# Reading a nanobody interface, swap by swap

The starting design is a 116-residue nanobody modelled against a largely helical face of a type II toxin-antitoxin system RelE/ParE family toxin from Planctomycetota. Every structure and outcome here is a computed view of the interface, and none was measured in a lab.

Target sequence: MAQLRWSLQAAQDLEDICEFLARNSPQFACVFAQRAMTIIESIPDQPRLGSIVPEYNRPELRERLLYNYRIIYRLHGETVQIVTITHGARLLASDLLSEDG

Starting nanobody: QVQLQESGGGLVQAGGSLRLSCAASGNTSGIFMMGWYRQAPGKEREFVAGIIGSGTSYADSVKGRFTISRDNAKNTVYLQMNSLKPEDTAVYYCAARFPSEPQRYWGQGTQVTVSS

The predicted pose of the binder on its target:
Amino acid sequence: MAQLRWSLQAAQDLEDICEFLARNSPQFACVFAQRAMTIIESIPDQPRLGSIVPEYNRPELRERLLYNYRIIYRLHGETVQIVTITHGARLLASDLLSEDG
Amino acid sequence: QVQLQESGGGLVQAGGSLRLSCAASGNTSGIFMMGWYRQAPGKEREFVAGIIGSGTSYADSVKGRFTISRDNAKNTVYLQMNSLKPEDTAVYYCAARFPSEPQRYWGQGTQVTVSS
Repeated sequence: MAQLRWSLQAAQDLEDICEFLARNSPQFACVFAQRAMTIIESIPDQPRLGSIVPEYNRPELRERLLYNYRIIYRLHGETVQIVTITHGARLLASDLLSEDG
Repeated sequence: QVQLQESGGGLVQAGGSLRLSCAASGNTSGIFMMGWYRQAPGKEREFVAGIIGSGTSYADSVKGRFTISRDNAKNTVYLQMNSLKPEDTAVYYCAARFPSEPQRYWGQGTQVTVSS
């Protein structure tokens, strides 16, 4: 009964990335979206496959890579929450851990 | 290319329920996000709820009261709105996104009015 949830930030990140990519290459925006969803929809089946996010080093905070983007997700019981999708060179927001509290 | 048609709006007392529907027609293949936004008079349009693949997302103000769902066979997305409050009064818009396009497609909107 695992659920896939998207934080508001992650949903907006996906939209922003696709909007950005589509302005320059509509075809690549489609490829990106398809591959992102393939990875994300696979997470509930193998939730520990993603690497622990090194900035926080907490076993419940994981990442998968797609091109130069990090798909950051949190494991909590029956839920996989997509936390953010961010460019690999970007510093993570300090409040990622506070979304639980 | 894609047309979105909302229905189910109306007048309801506080504490009541409504179910909105959004039927998508035309070229619907490739839609990767569908959802609901709302706009109260004098305010910016704000996100309410969305479906992305098998996952859902909700604005904090509606969590626990609203439920989004989808019937893929009918290309229809639903918003079940329970425990309605006067602050939920707005025009509710259905939206859809294709990854190849930078803009969202919007429906015409349906009015929801919650009286005290």

Numbering runs sequentially along each chain and follows no antibody scheme. In CDR1, F32 lies against target L14 and C18, and M33 against target E15. In CDR2, I52 meets target W6, A11 and M37, S54 hydrogen-bonds to target E41, and T56 and S57 bond to the backbone of target W6.

In CDR3, R97 and R104 form salt bridges with target E15, while P99, S100 and P102 rest along the target's stretch from R23 to A33. Framework residue F47 covers target L8. Each mutant is made from the best design so far, called the template, and compared with it.

## 1. S57A and F98N

Binder S57 leans on target W6 and hydrogen-bonds to its backbone, while binder F98 has no steady partner. Predicted engagement of the target intensifies, and this mutant becomes the template.

A57 loses the hydrogen bond but stays against W6. Binder F32, M33 and P102 gain contacts with target M37, L14 and A22, respectively. The loops may settle more snugly, though neither swap can be credited alone.

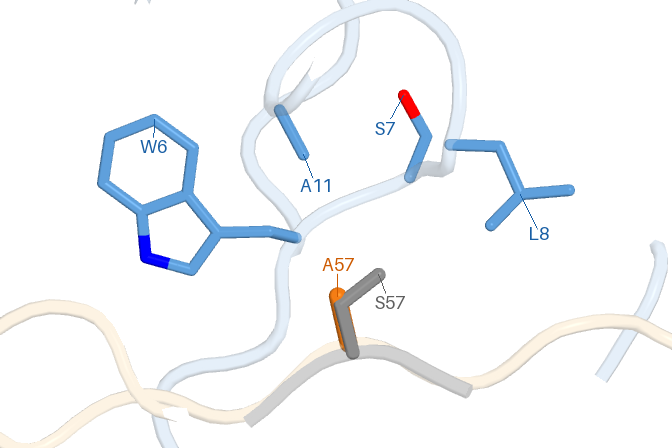
S57A is shown with the old side chain in gray, the new one in orange, and target W6, S7, L8 and A11 in blue. Throughout, dashed lines are the polar contacts of just the one model drawn; the discussion ignores those that don't recur across predictions.

## 2. M34V and E101A

Binder M34 makes no steady target contact, and E101 only grazes target A22. The computed binding outlook is positive, so both swaps join the template.

The new residues touch no more than the old, and binder R97 loses its packing against target E15. The contacts do not explain the gain, although removing a negative charge near an acidic helix could help.

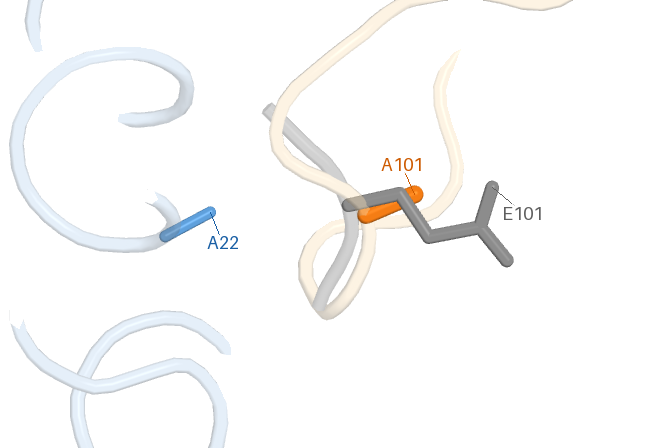
E101A is shown beside target A22.

## 3. M33N and S54Y

Binder M33 rests on target L14 and E15, and S54 hydrogen-bonds to target E41. With these swaps in place, predicted binding falls sharply.

The mutant has no reliable placement on the target. Asparagine may be a poor substitute for methionine's nonpolar surface, or tyrosine may be too large for serine's spot.

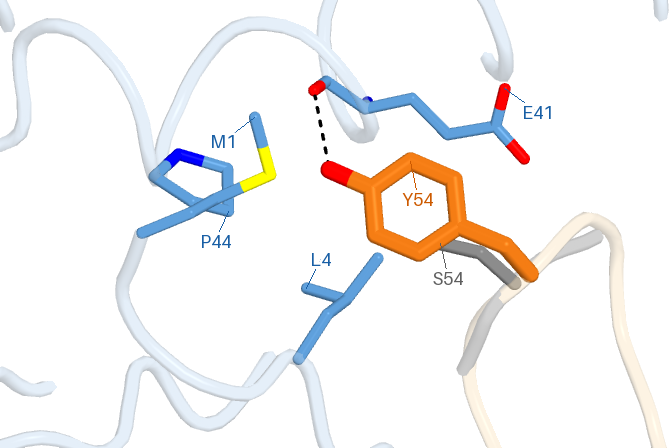
S54Y is shown with target M1, L4, E41 and P44.

## 4. F32V and A57M

Binder F32 spans target L14, C18, A33 and M37, while A57 touches target W6. The prediction marks this pair as strongly affinity-reducing.

V32 keeps only target M37. M57 reaches further, adding target L8 and A11, and the CDR3 contacts rearrange. Losing the ring's broad coverage is a plausible cost, but the longer residue at 57 could also disturb the fit.

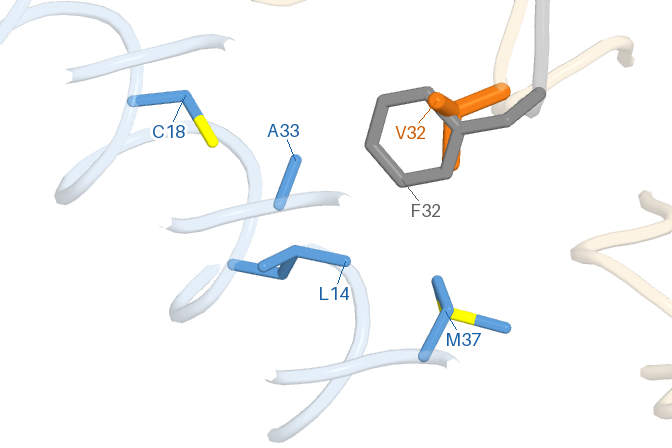
F32V is shown with target L14, C18, A33 and M37.

## 5. F32K and P99L

Binder F32 covers the same nonpolar patch, and P99 sits on target C30 and A33. Modelled engagement wanes greatly.

K32 finds no steady partner, L99 moves onto target L14 and M37, and binder M33 and P102 lose contacts. A charged lysine probably suits this greasy surface poorly, though replacing proline may also reshape CDR3.

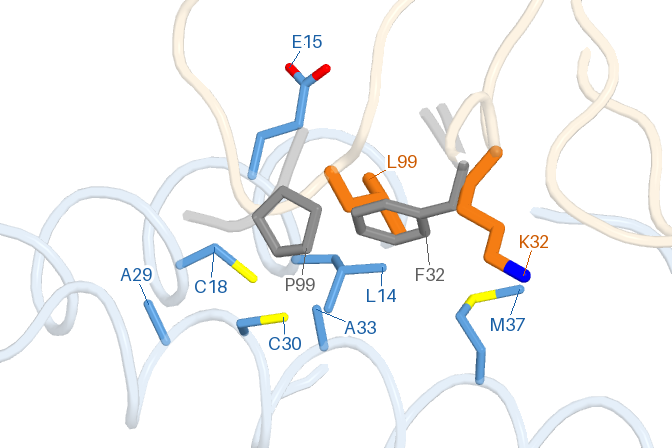
P99L and F32K are shown with target residues including L14, C18, C30, A33 and M37.

## 6. M33F and S100V

Binder M33 contacts target L14 and E15, while S100 skims target A22, P26 and C30. The predicted outlook for binding is strongly negative.

No dependable bound arrangement emerges, so there are no new contacts to read. A rigid ring may not fit where flexible methionine does, but the valine's part is unresolved.

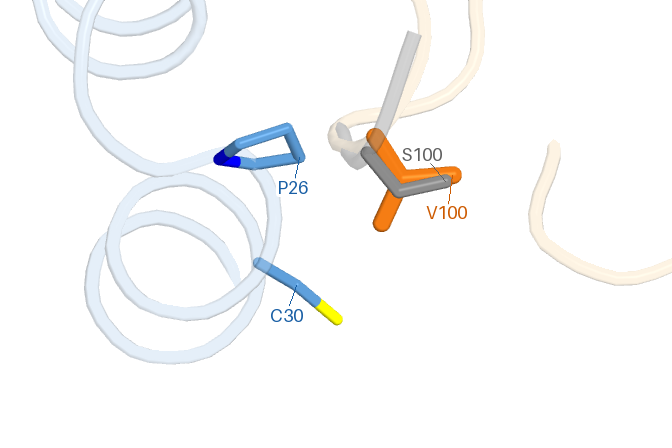
S100V is shown with target P26 and C30.

## 7. M33Y and I52V

Binder M33 lies on target L14 and E15, and I52 nestles against target W6, A11 and M37. With both swaps made, computed binding drops steeply.

Again the complex cannot be placed with confidence. All three mutants that replace M33 share this result, which suggests a sensitive position, although each carries a second swap.

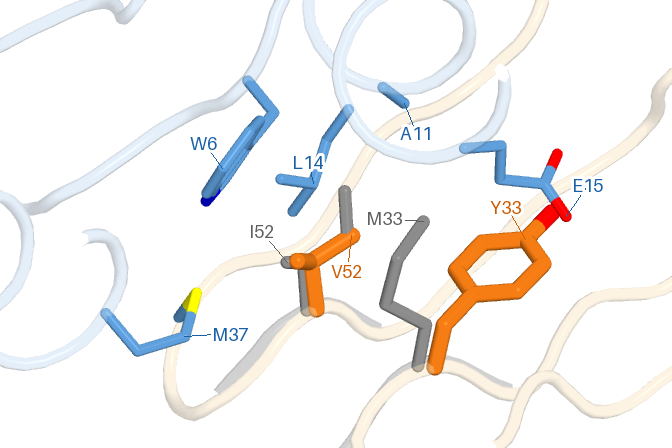
I52V and M33Y are shown with target W6, A11, L14, E15 and M37.

## 8. P99F

Binder P99 touches target C30 and A33. This swap is predicted to enhance affinity, and it enters the template.

F99 lies across target A33, Q34 and M37. Binder R97 now packs against target E15 and C18 and adds a salt bridge to target E19. Meanwhile, binder F32 releases target L14 and C18, and binder M33 also leaves L14. The gain belongs to this one swap, and probably reflects both the ring's broad surface and a shift in how the loops sit.

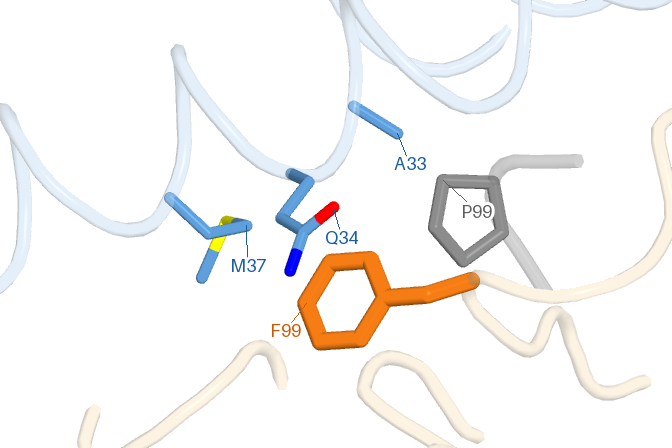
P99F is shown with target A33, Q34 and M37, with the old binder laid onto the new pose.

## 9. I52L and R104Q

Binder I52 contacts target W6, A11 and M37, and R104 forms a salt bridge with target E15. Engagement is predicted to weaken.

L52 gains a backbone hydrogen bond to W6 but loses M37. Q104 still touches E15, with a hydrogen bond replacing the salt bridge, and binder R97 loses its bridge to target E19. Weaker charge pairing is a likely contributor.

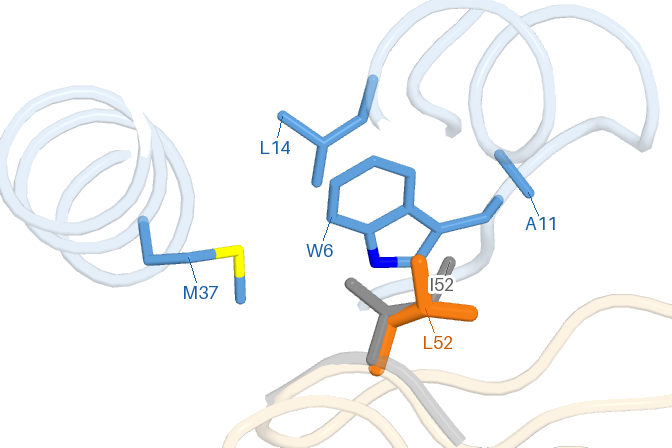
I52L is shown with target W6, A11, L14 and M37.

## 10. R97M and R104K

Binder R97 bridges target E15 and E19 and leans on target C18, while R104 also pairs with E15. The modelled binding outlook is negative.

M97 touches all three residues but cannot form salt bridges. K104 keeps its bridge, and binder Y37 adds a hydrogen bond to E15. Packing alone seems not to replace the charge at 97, though the lysine may share the blame.

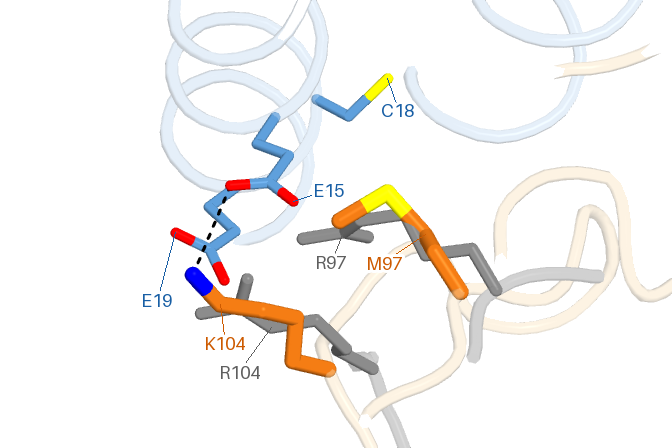
R97M and R104K are shown with target E15, C18 and E19.

## 11. A57S and F99P

Binder A57 touches target W6, and F99 covers target A33, Q34 and M37. With both starting residues restored, predicted binding falls a long way.

S57 regains its hydrogen bond and P99 returns to target C30 and A33, while binder R97 loses target C18 and E19. This fits the idea that F99 helps position R97.

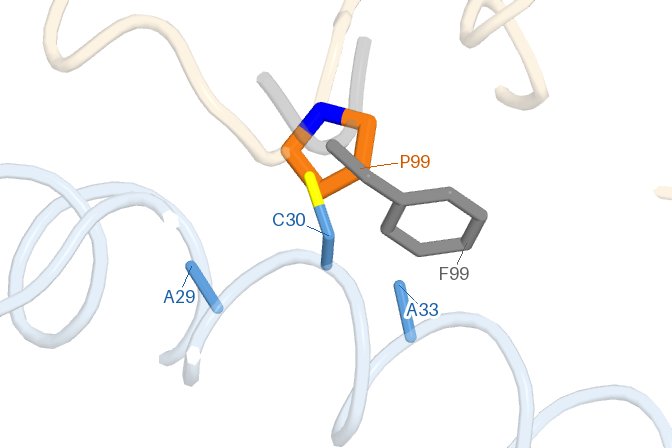
F99P is shown with target A29, C30 and A33, with the old binder laid onto the new pose.

## 12. G53N

Binder G53 only brushes target M37 and E41. The swap is computed to reduce affinity severely.

N53 packs against both residues, while binder R97 loses its packing on target E15. Closer contact is not always a better fit: CDR2 may need glycine's small size or its backbone freedom here.

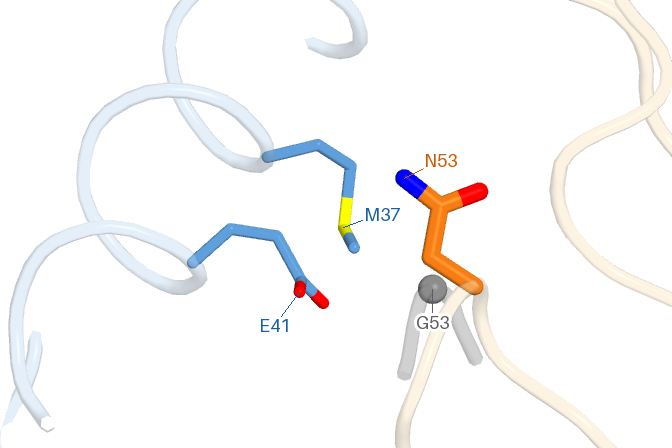
G53N is shown with target M37 and E41.

## 13. G53S and G55K

Both binder glycines make only faint contact, G53 with target M37 and E41, and G55 with target L4, W6 and E41. Predicted engagement fades markedly.

No convincing pose is found. Even serine may be too much at 53, or lysine at 55 may distort the loop.

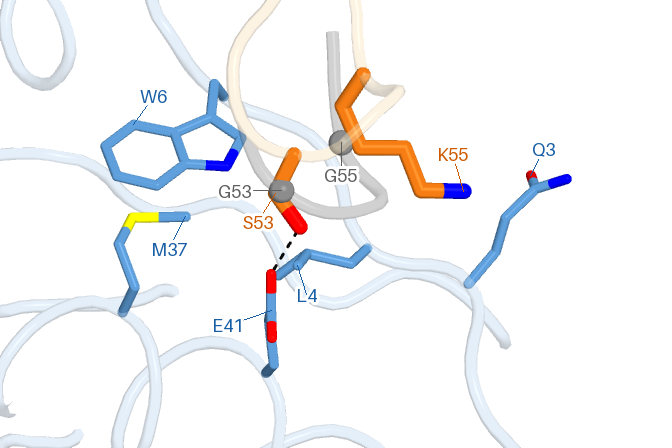
G55K and G53S are shown with target Q3, L4, W6, M37 and E41.

## 14. F32L and F99I

Binder F32 and F99 both lie on target A33 and M37, and F99 also reaches target Q34. The computed outlook for binding is very poor by comparison.

L32 retains only M37 and I99 only A33. Binder R97 and P102 lose contacts too, although T56 gains a backbone bond to target L4. Both replacements are hydrophobic, so size and flat shape probably matter as well.

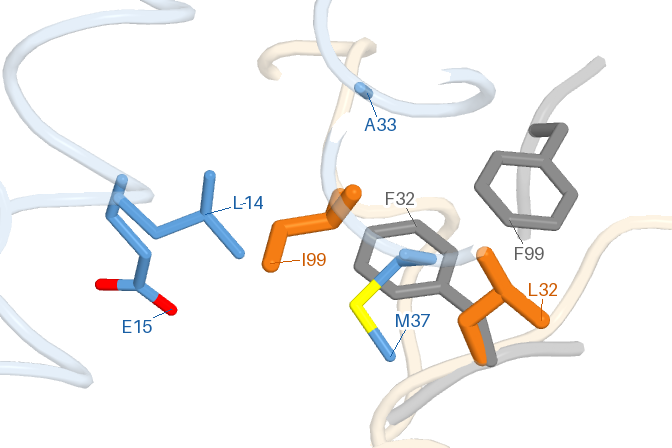
F99I and F32L are shown with target L14, E15, A33 and M37, with the old binder laid onto the new pose.

## 15. F32W

Binder F32 touches target A33 and M37. With tryptophan in place, predicted binding stays about level, and the template keeps F32.

W32 holds both contacts and adds target L14 and C18. The site appears to accept a larger aromatic ring without rewarding the extra coverage.

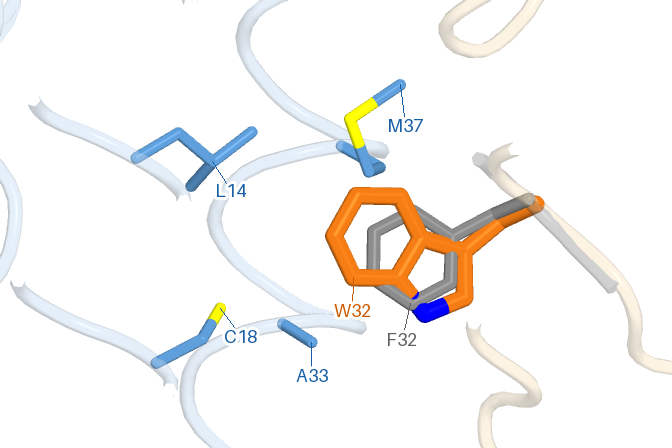
F32W is shown with target L14, C18, A33 and M37.

## 16. T56V

Binder T56 pairs backbone to backbone with target W6. The prediction is roughly affinity-neutral, so the swap is not carried forward.

V56 makes the same hydrogen bond. Because that bond uses main-chain atoms, a similarly shaped side chain can presumably do without threonine's hydroxyl.

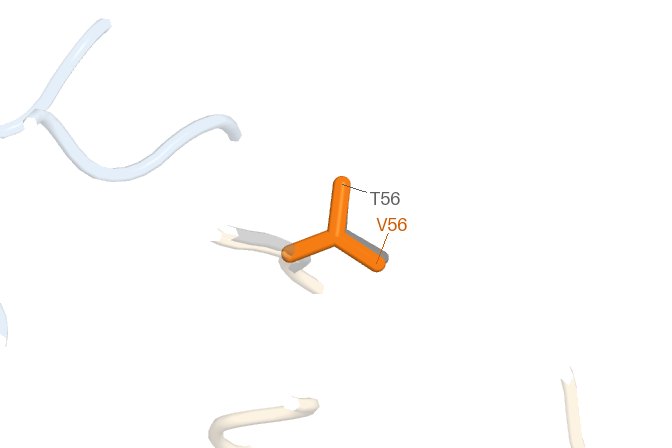
T56V is shown with no target residue close enough to be drawn.

## 17. I52W and G55D

Binder I52 sits among target W6, A11 and M37, while G55 lightly meets target L4, W6 and E41. Modelled engagement declines steeply.

The mutant's position on the target is uncertain. Tryptophan could overfill the isoleucine's space, and aspartate could strain the loop or repel target E41.

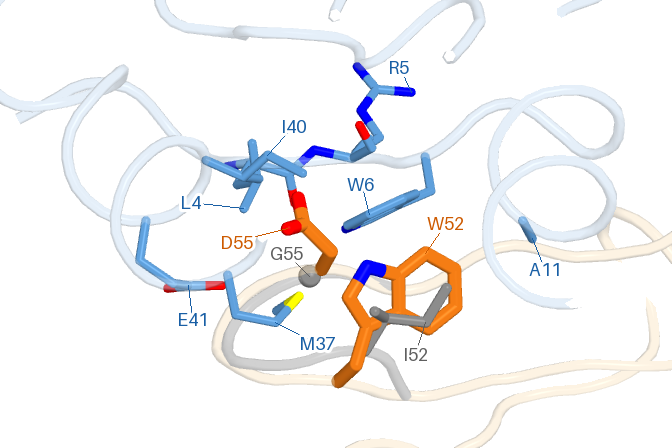
I52W and G55D are shown on the earlier design's pose, with target residues including L4, W6, A11, M37 and E41.

## 18. G55L and F99W

Binder G55 sits at the edge of target L4, W6 and E41, and F99 rests on target A33, Q34 and M37. The expected effect on binding is strongly negative.

There is no trustworthy pose to inspect. Tryptophan may be too bulky at 99, but the other G55 mutants also lack a clear pose, so losing glycine might be enough.

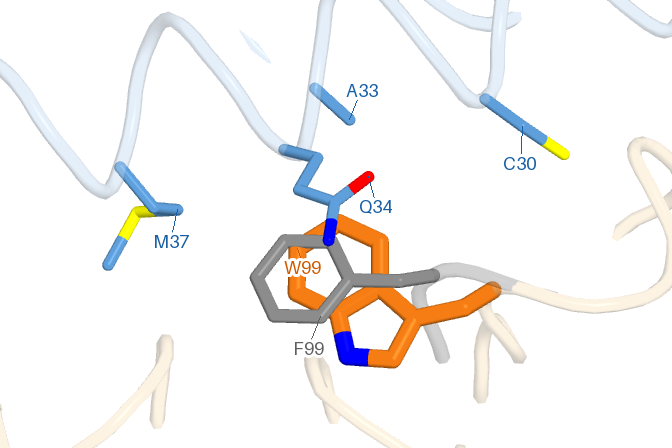
F99W is shown with target C30, A33, Q34 and M37.

## 19. R104S

Binder R104 packs against target E15 and forms a salt bridge with it. With serine in place, predicted binding falls, and the template is retained.

S104 offers E15 only a hydrogen bond, and binder P102 loses target A22. As in the mutant carrying R104Q, a neutral hydrogen bond seems an incomplete substitute for the charge pair.

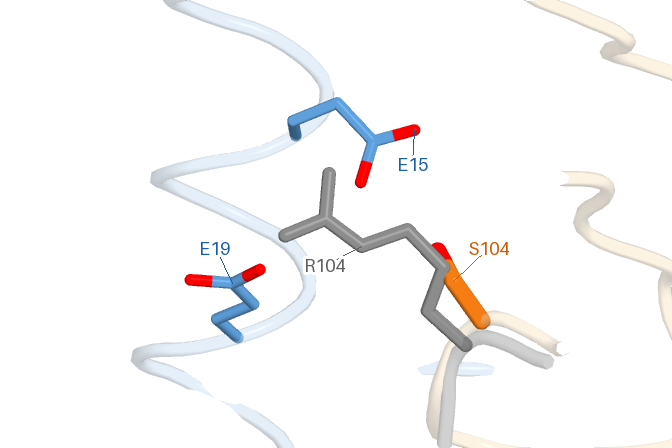
R104S is shown with target E15 and E19.

## The final design

The best design overall is mutant 8, which carries M34V, S57A, F98N, P99F and E101A. Its predicted binding is far better than that of the start, and its interface is modelled with confidence.

Final sequence: QVQLQESGGGLVQAGGSLRLSCAASGNTSGIFMVGWYRQAPGKEREFVAGIIGSGTAYADSVKGRFTISRDNAKNTVYLQMNSLKPEDTAVYYCAARNFSAPQRYWGQGTQVTVSS

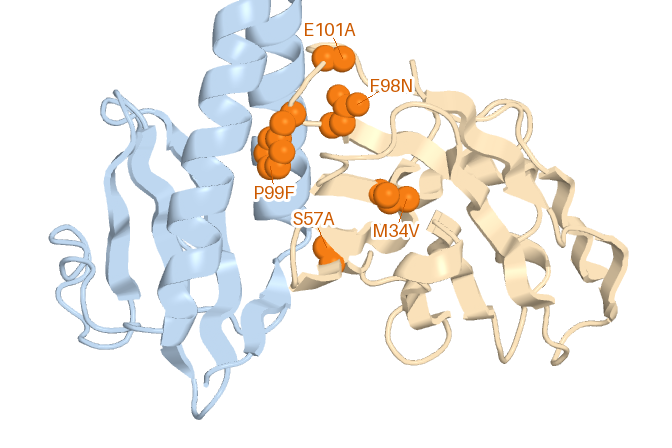
The whole final complex is shown with the target in pale blue, the binder in pale orange, and side chains that differ from the start as orange spheres.

## What this target wants from a binder

The predictions favor aromatic rings at binder positions 32 and 99, over target A33 and M37. Phenylalanine at 99 is the only improvement traced to a single swap, and either phenylalanine or tryptophan serves at 32. They also favor positive charge facing target E15 and E19, supplied by arginines at binder 97 and 104. The evidence is most direct for 104.

In CDR2, the favored arrangement has I52 against target W6, A11 and M37, S54 bonded to target E41, glycines at 53 and 55, and a small alanine at 57. Position 56 works through its backbone and accepts threonine or valine. Around this core, binder F47 covers target L8, P102 rests on target A22, P26 and C30, and K63 bonds to the backbone of target D100, though no mutant tests these three positions.

The predictions argue against asparagine at binder 53 and against neutral replacements for the arginines. They also disfavor nonaromatic residues at 32 or 99, added side chains at 55, and replacements for M33 or I52, but those warnings rest mostly on paired swaps and are less certain.